Client: The target is 50S ribosomal protein L17 from Candidatus Tremblaya phenacola.

Target sequence: MKHSLSLKKLNRKTSHRLSLFKNLTHSLITRERIYICFVKAKSLRKVIEPIITHSKKKTVANIRTVMEQLNNESCVRKVFNILGPRYLQTKGGYIHIIKSHIRKGDKAVVSMVELI

Starting binder: DDDEVEVDEDMTFEEALELAEEQIAKGNLTGALRVMLIYGLNTEDDEEMSEAMRIAREVMAILDAEEEEEEEDDQ

Predicted complex (target, then binder):
């Protein structure tokens, strides 16, 4: 029956999106400043802000959630030990997105994404 | 989730392992997971962090396997 197939397909597409942004997220956490196209920068904000919010309290649930989104143990440690405490009093908006230049080849707007 | 297991800042890795093993013996897998995760985040020793996180992933895999078995039984 078609119901069984539909449920399986819905369950798998979320995992694919997380994989596409894992490398960008790791770079932002490590370097705290990266240059990517503006469209990706807006999407990256939506990924990184929940991660920083979860890092404010070291609970098993929060740590598991962050570990699922980050496959790098050093990044998880930095998030919980440095970024979480740094933004503990911040209500939201942990990054800046600033348009930097236009790429010659494809005319994409390149943005600087920086932790505040 | 059963009990909030305390992890001291000056606890050694051997003490953390012993505490986690005690929690596993009691059936408190979540408590054992908490000990390994918190120790791994707090230690400055990269090798200890890697080993604590490896153990935590093993405990998480056990918990996840129980959930996956329930889903596979529907087929």
């Amino acid at each position: 029956m078609k119901h069984s197939l539909s449920l399986k397909k819905l369950n798998r597409k979320t995992s694919h999106r997380l994989s596409l942004f894992k490398n960008l997220t790791h770079s932002l956490i490590t370097r705290e400043r990266i240059y990517i196209c503006f469209v990706k920068a807006k999407s990256l904000r939506k990924v990184i802000e929940p991660i920083i919010t979860h890092s404010k309290k070291k609970t098993v649930a929060n740590i598991r959630t962050v570990m699922e989104q980050l496959n790098n143990e050093s990044c998880v440690r930095k998030v919980f030990n440095i970024l979480g405490p740094r933004y503990l009093q911040t209500k939201g908006g942990y990054i800046h997105i600033i348009k930097s230049h236009i790429r010659k080849g494809d005319k994409a707007v390149v943005s600087m994404v920086e932790l505040i | 989730d059963d009990d909030e297991v305390e992890v001291d800042e000056d606890m050694t890795f051997e003490e953390a392992l012993e505490l986690a093993e005690e929690q596993i013996a009691k059936g408190n897998l979540t408590g054992a997971l908490r000990v390994m995760l918190i120790y791994g985040l707090n230690t400055e020793d990269d090798e200890e962090m890697s080993e604590a996180m490896r153990i935590a992933r093993e405990v998480m895999a056990i918990l996840d396997a129980e959930e996956e078995e329930e889903e596979e039984d529907d087929q």

Consultant: All structures and binding effects here are computed predictions, not laboratory measurements.

Client: Would you expect L to F at position 41 and M to H at position 49 to weaken binding?

Consultant: Yes, much weaker binding is predicted. In the binder's second helix, L41 nestles among target K58, I63, V76 and F80, its backbone hydrogen-bonding to N81. In the third helix, M49 lies against target R77. The mutant has no reliable binding pose. Phenylalanine may crowd that hydrophobic patch, but either mutation could be responsible.

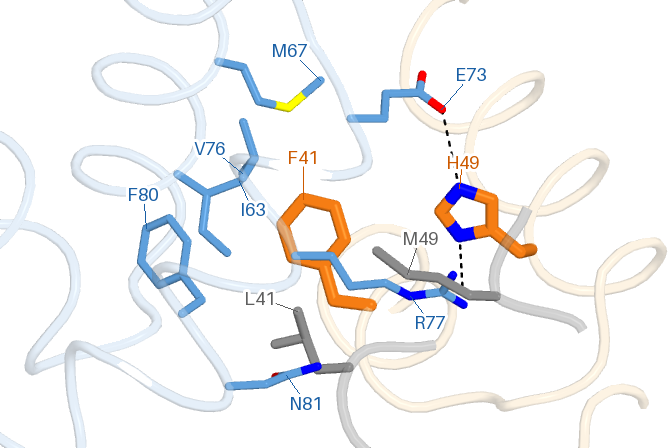
Binder positions 41 (L to F) and 49 (M to H) near target I63, R77 and F80, with old side chains gray, new ones orange and target residues blue. Throughout, dashed lines are the polar contacts of just the one model drawn; a bond that most other predictions lack is treated as absent in the text.

Client: Would G to A at position 40 and S to H at position 50 improve our hit?

Consultant: Yes, a predicted improvement, making this the best design so far. Binder S50 only grazes target E73, whereas the longer histidine hydrogen-bonds to it. G40 has no steady contact, while alanine brushes target R77 and may stabilise the helix. Their contributions cannot be separated.

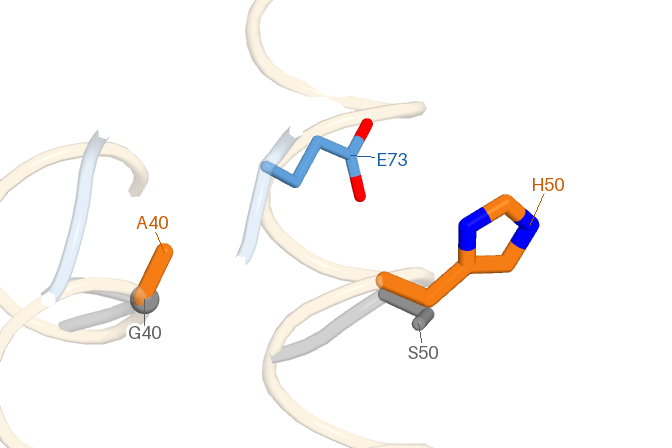
S to H at position 50 and G to A at position 40, with target E73.

Client: Summarise the effect of L to G at position 37 and D to E at position 46.

Consultant: Predicted binding is about level with the best design so far, which stays. Binder position 37 loses its packing against target V60, I63 and M67, and position 46 its salt bridge to R77. Binder R34 and H50 lose hydrogen bonds too. Perhaps in compensation, binder R57 bonds to the backbone of target M67 and L70, and binder L63 meets target R64.

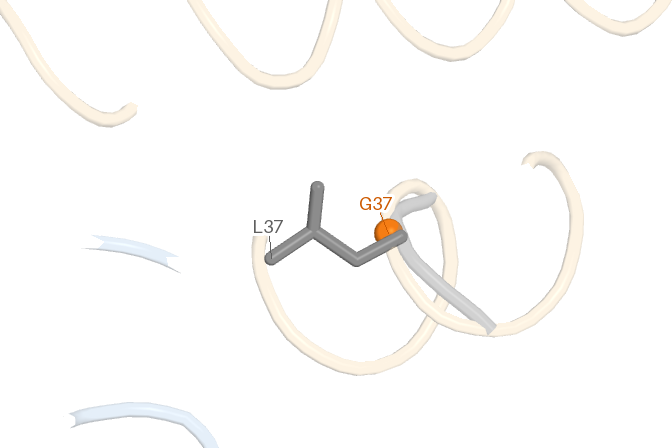
L to G at position 37, with the old binder overlaid on the new pose.

Client: Is the mutant with L to R at position 41 and M to L at position 49 expected to bind less well?

Consultant: Yes, a large loss is predicted, with no dependable pose. Binder M49's contacts with target E73 and R77 might matter, but I suspect position 41. Arginine brings positive charge to a hydrophobic patch flanked by target K58 and R77.

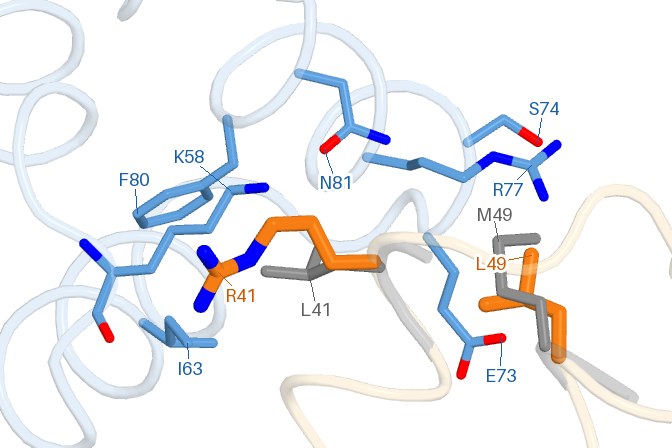
L to R at position 41 and M to L at position 49, overlaid on the earlier pose near target K58, I63, R77 and F80.

Client: Would switching to M to Y at position 60 be an improvement?

Consultant: No, a predicted setback. Binder M60, in the third helix, rests against target R64 and M67, while tyrosine keeps only R64. A flexible chain probably fits here better than a rigid ring.

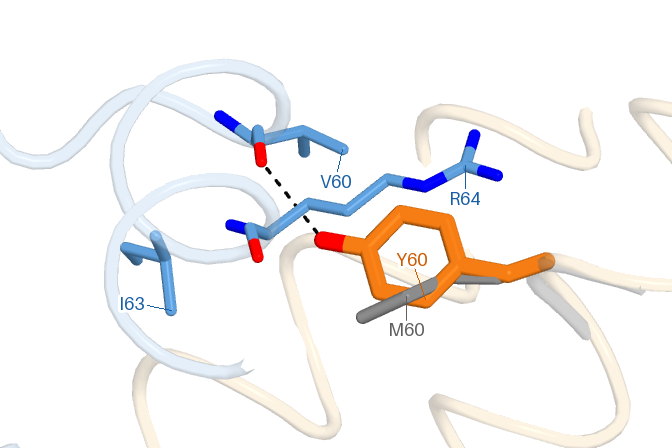
M to Y at position 60 near target V60, I63 and R64, with the old binder overlaid on the new pose.

Client: What follows from D to L at position 45 and D to S at position 46?

Consultant: Reduced binding is predicted. Binder loop position 45 has no steady contact either way, but serine 46 gives up the salt bridge to target R77. Binder R34 also loses its bond to target K58, and L37 its contact with target V60. That bridge disappears in an earlier mutant without a net penalty, so it is unlikely to be the whole explanation.

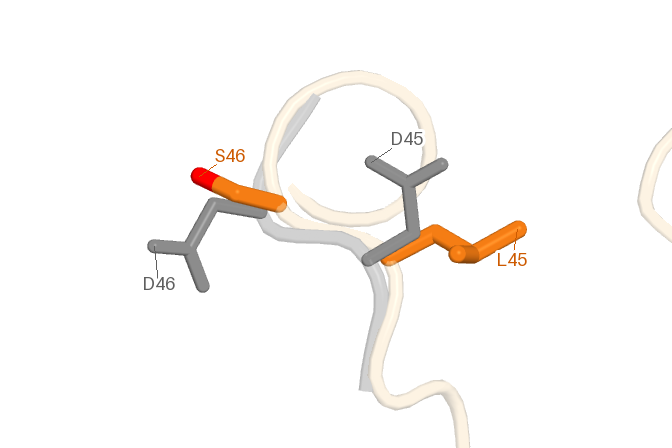
D to S at position 46 and D to L at position 45, with the old binder overlaid on the new pose.

Client: Is weaker binding predicted for D to N at position 1 and R to E at position 34?

Consultant: Yes, weaker binding is predicted, although binder R57 gains packing against target E73. Neither residue at the binder's first position makes steady contact. In its second helix, E34 still touches target V60 but lacks arginine's hydrogen bond to the K58 backbone. Glutamate cannot donate that bond, which may explain the drop.

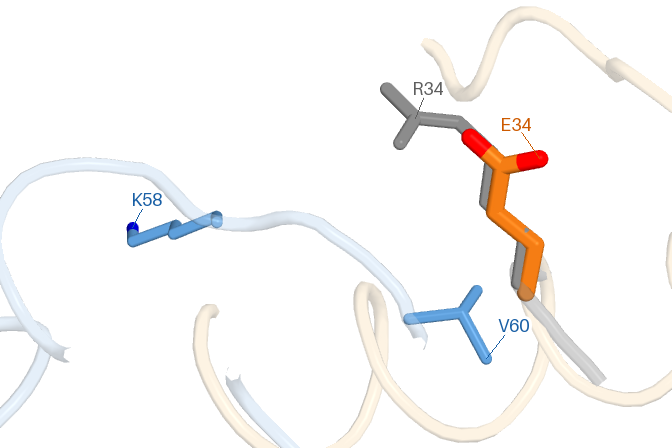
R to E at position 34, beside target K58 and V60.

Client: Would L to Y at position 37 and D to A at position 46 be a step forward?

Consultant: No, a large predicted setback, with no trustworthy pose. Alanine cannot form binder D46's salt bridge, and tyrosine may be too big for L37's place against target V60, I63 and M67. Since glycine is tolerated there, crowding is plausible, though unproven.

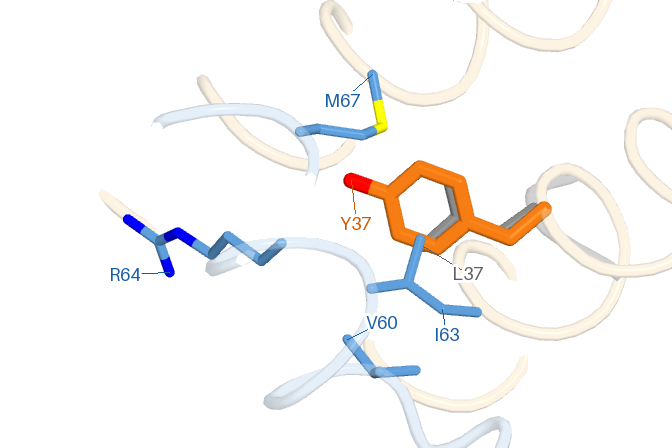
L to Y at position 37, among target V60, I63, R64 and M67.

Client: Sum up L to S at position 37 and A to H at position 40.

Consultant: Predicted binding is essentially unaltered, so neither is kept. Binder S37 retains only target I63, while H40 packs against target E73 and R77 and makes a backbone hydrogen bond with R77. Binder R57 and L63 gain contacts, while L41, D46 and M49 each lose one. The changes seem to cancel.

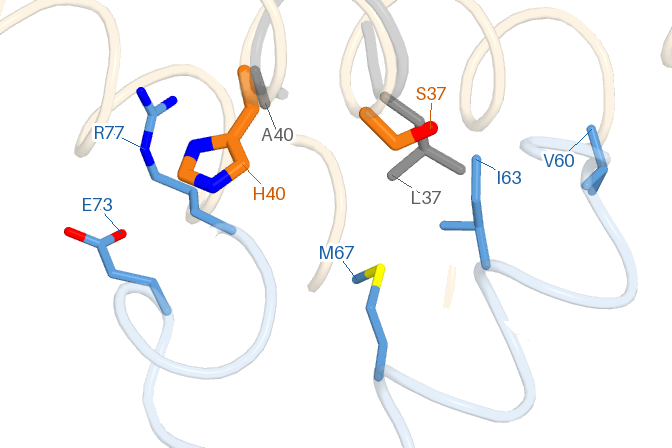
L to S at position 37 and A to H at position 40, with target V60, I63, M67, E73 and R77.

Client: Is D to Q at position 64 expected to weaken binding?

Consultant: Yes, that is the prediction. Binder D64, in the third helix, forms a salt bridge with target R64, which neutral glutamine hardly reaches. The negative charge appears to matter.

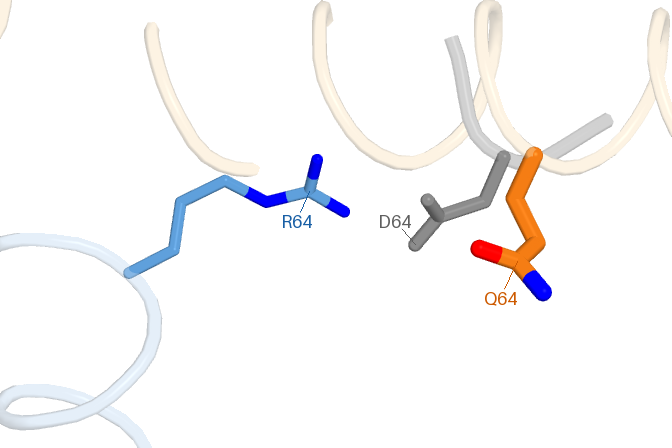
D to Q at position 64, beside target R64.

Client: Would we gain from M to S at position 49 and E to N at position 71?

Consultant: Yes, a predicted improvement, and this becomes the best design so far. Binder M49 touches target E73 and R77, serine keeps only R77, and position 71 has no steady contact either way. The contacts do not explain the gain.

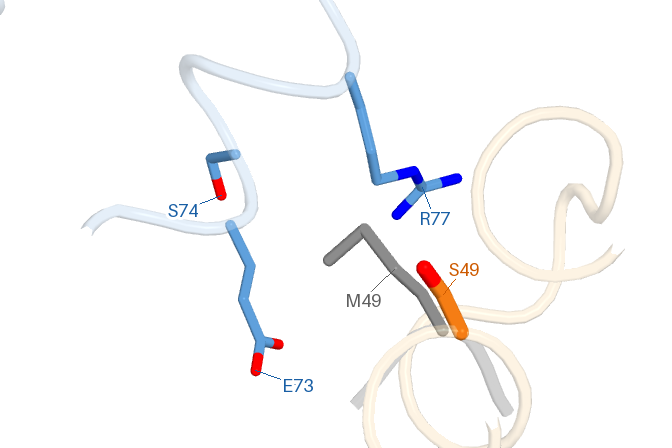
M to S at position 49, near target E73, S74 and R77.

Client: What is the consequence of A to D at position 40 and S to A at position 49?

Consultant: Reduced binding is predicted. Binder D40 gains a backbone hydrogen bond with target R77, but A49 only skims that residue. Binder D46 loses its salt bridge, while H50 and R57 lose packing against target E73 and M67 respectively. Those losses may outweigh the new bond.

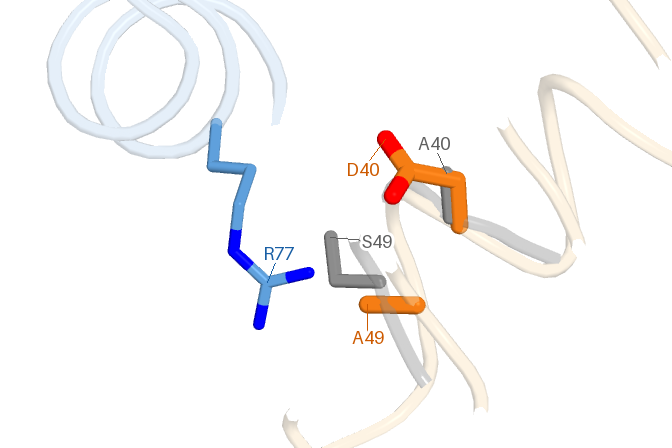
A to D at position 40 and S to A at position 49, beside target R77.

Client: Would you expect L to K at position 41 to bind less well?

Consultant: Yes, far weaker binding is predicted, and no convincing pose emerges. This mutation comes alone, so it isolates the position. Binder L41 packs against target K58, I63, V76, R77 and F80, and lysine's charge is probably unwelcome among these hydrophobic and positive neighbours.

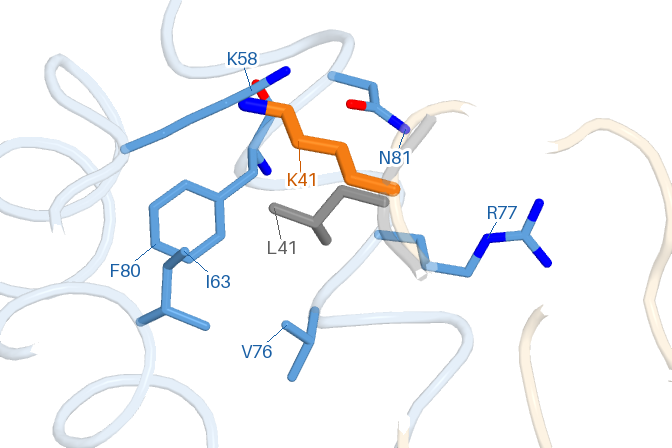
L to K at position 41, overlaid on the earlier pose near target K58, I63, V76, R77, F80 and N81.

Client: Would M to F at position 53 improve our hit?

Consultant: Yes, a predicted improvement, giving a new best design so far. Binder M53, in the third helix, touches only target E73 at this stage. Phenylalanine reaches M67, E73, V76 and R77, so its broad ring probably covers more nonpolar surface.

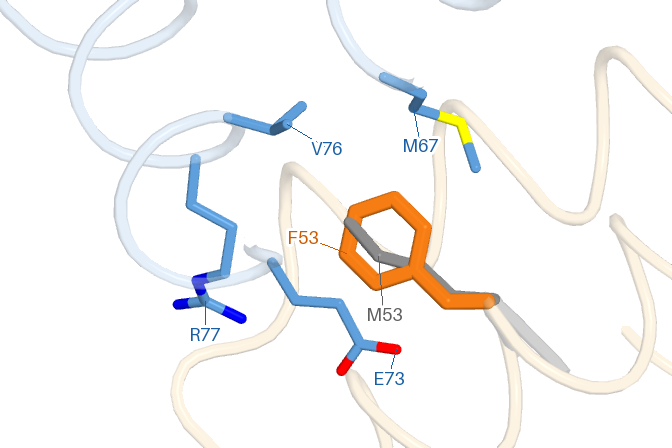
M to F at position 53, among target M67, E73, V76 and R77.

Client: Summarise D to E at position 2 and N to A at position 71.

Consultant: Predicted binding is about the same, and neither is kept. Neither binder position holds steady contact before or after. Binder T30 and L33 pick up target V60 and R64 respectively, without evident benefit.

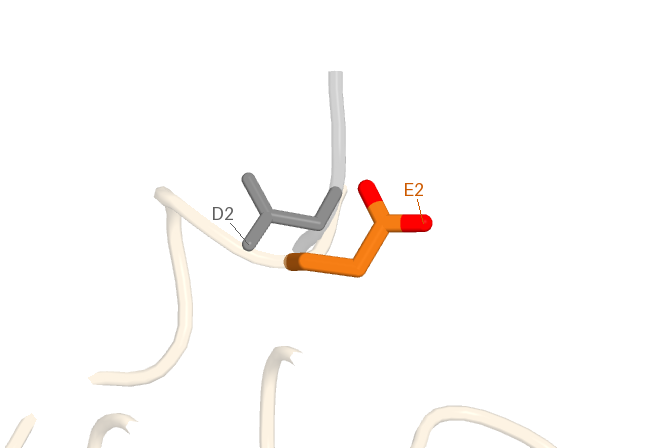
D to E at binder position 2.

Client: Would D to E at position 2 with E to K at position 44 be expected to weaken binding?

Consultant: No, comparable binding is predicted, so the best design so far stays. Binder position 2 remains out of contact, and loop position 44 only brushes target R77 with either charge.

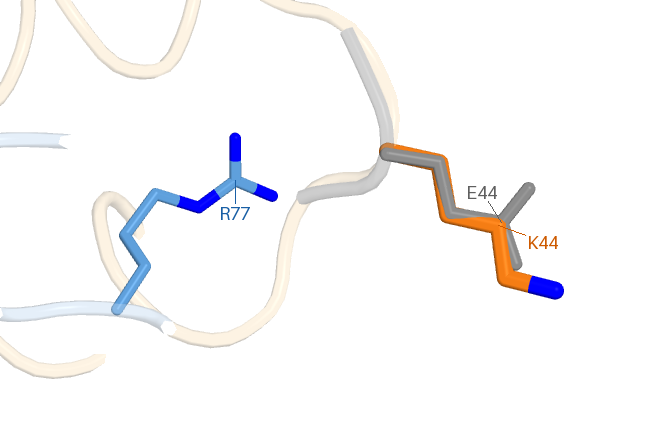
E to K at position 44, near target R77.

Client: Which design is best overall?

Consultant: The one carrying A40, S49, H50, F53 and N71. It is predicted to bind far better than the start, with a confidently modelled interface.

Final sequence: DDDEVEVDEDMTFEEALELAEEQIAKGNLTGALRVMLIYALNTEDDEESHEAFRIAREVMAILDAEEEEENEDDQ

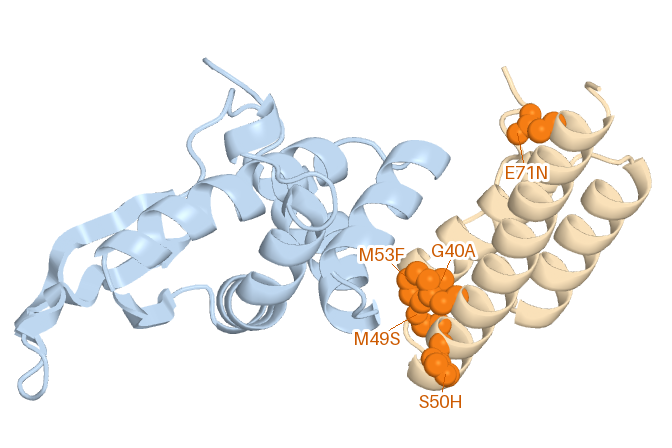
The final complex, target pale blue and binder pale orange, with side chains changed from the start as orange spheres.

Client: What does this target want from a binder?

Consultant: The predictions favor two helices covering the hydrophobic surface around target V60, I63, M67, V76 and F80. On the binder, they favor leucine at 41, phenylalanine at 53 and flexible methionine at 60. Around these, binder R34 bonds to the target's K58 backbone, binder H50 and R57 engage target E73, and binder D64 pairs with target R64. The best design also has small residues at 40 and 49, though their individual value is untested.

The predictions argue against positive charge at binder position 41, tyrosine at 60 and losing the charge at 64. Less certainly, they disfavor aromatic rings at 37 or 41 and glutamate at 34.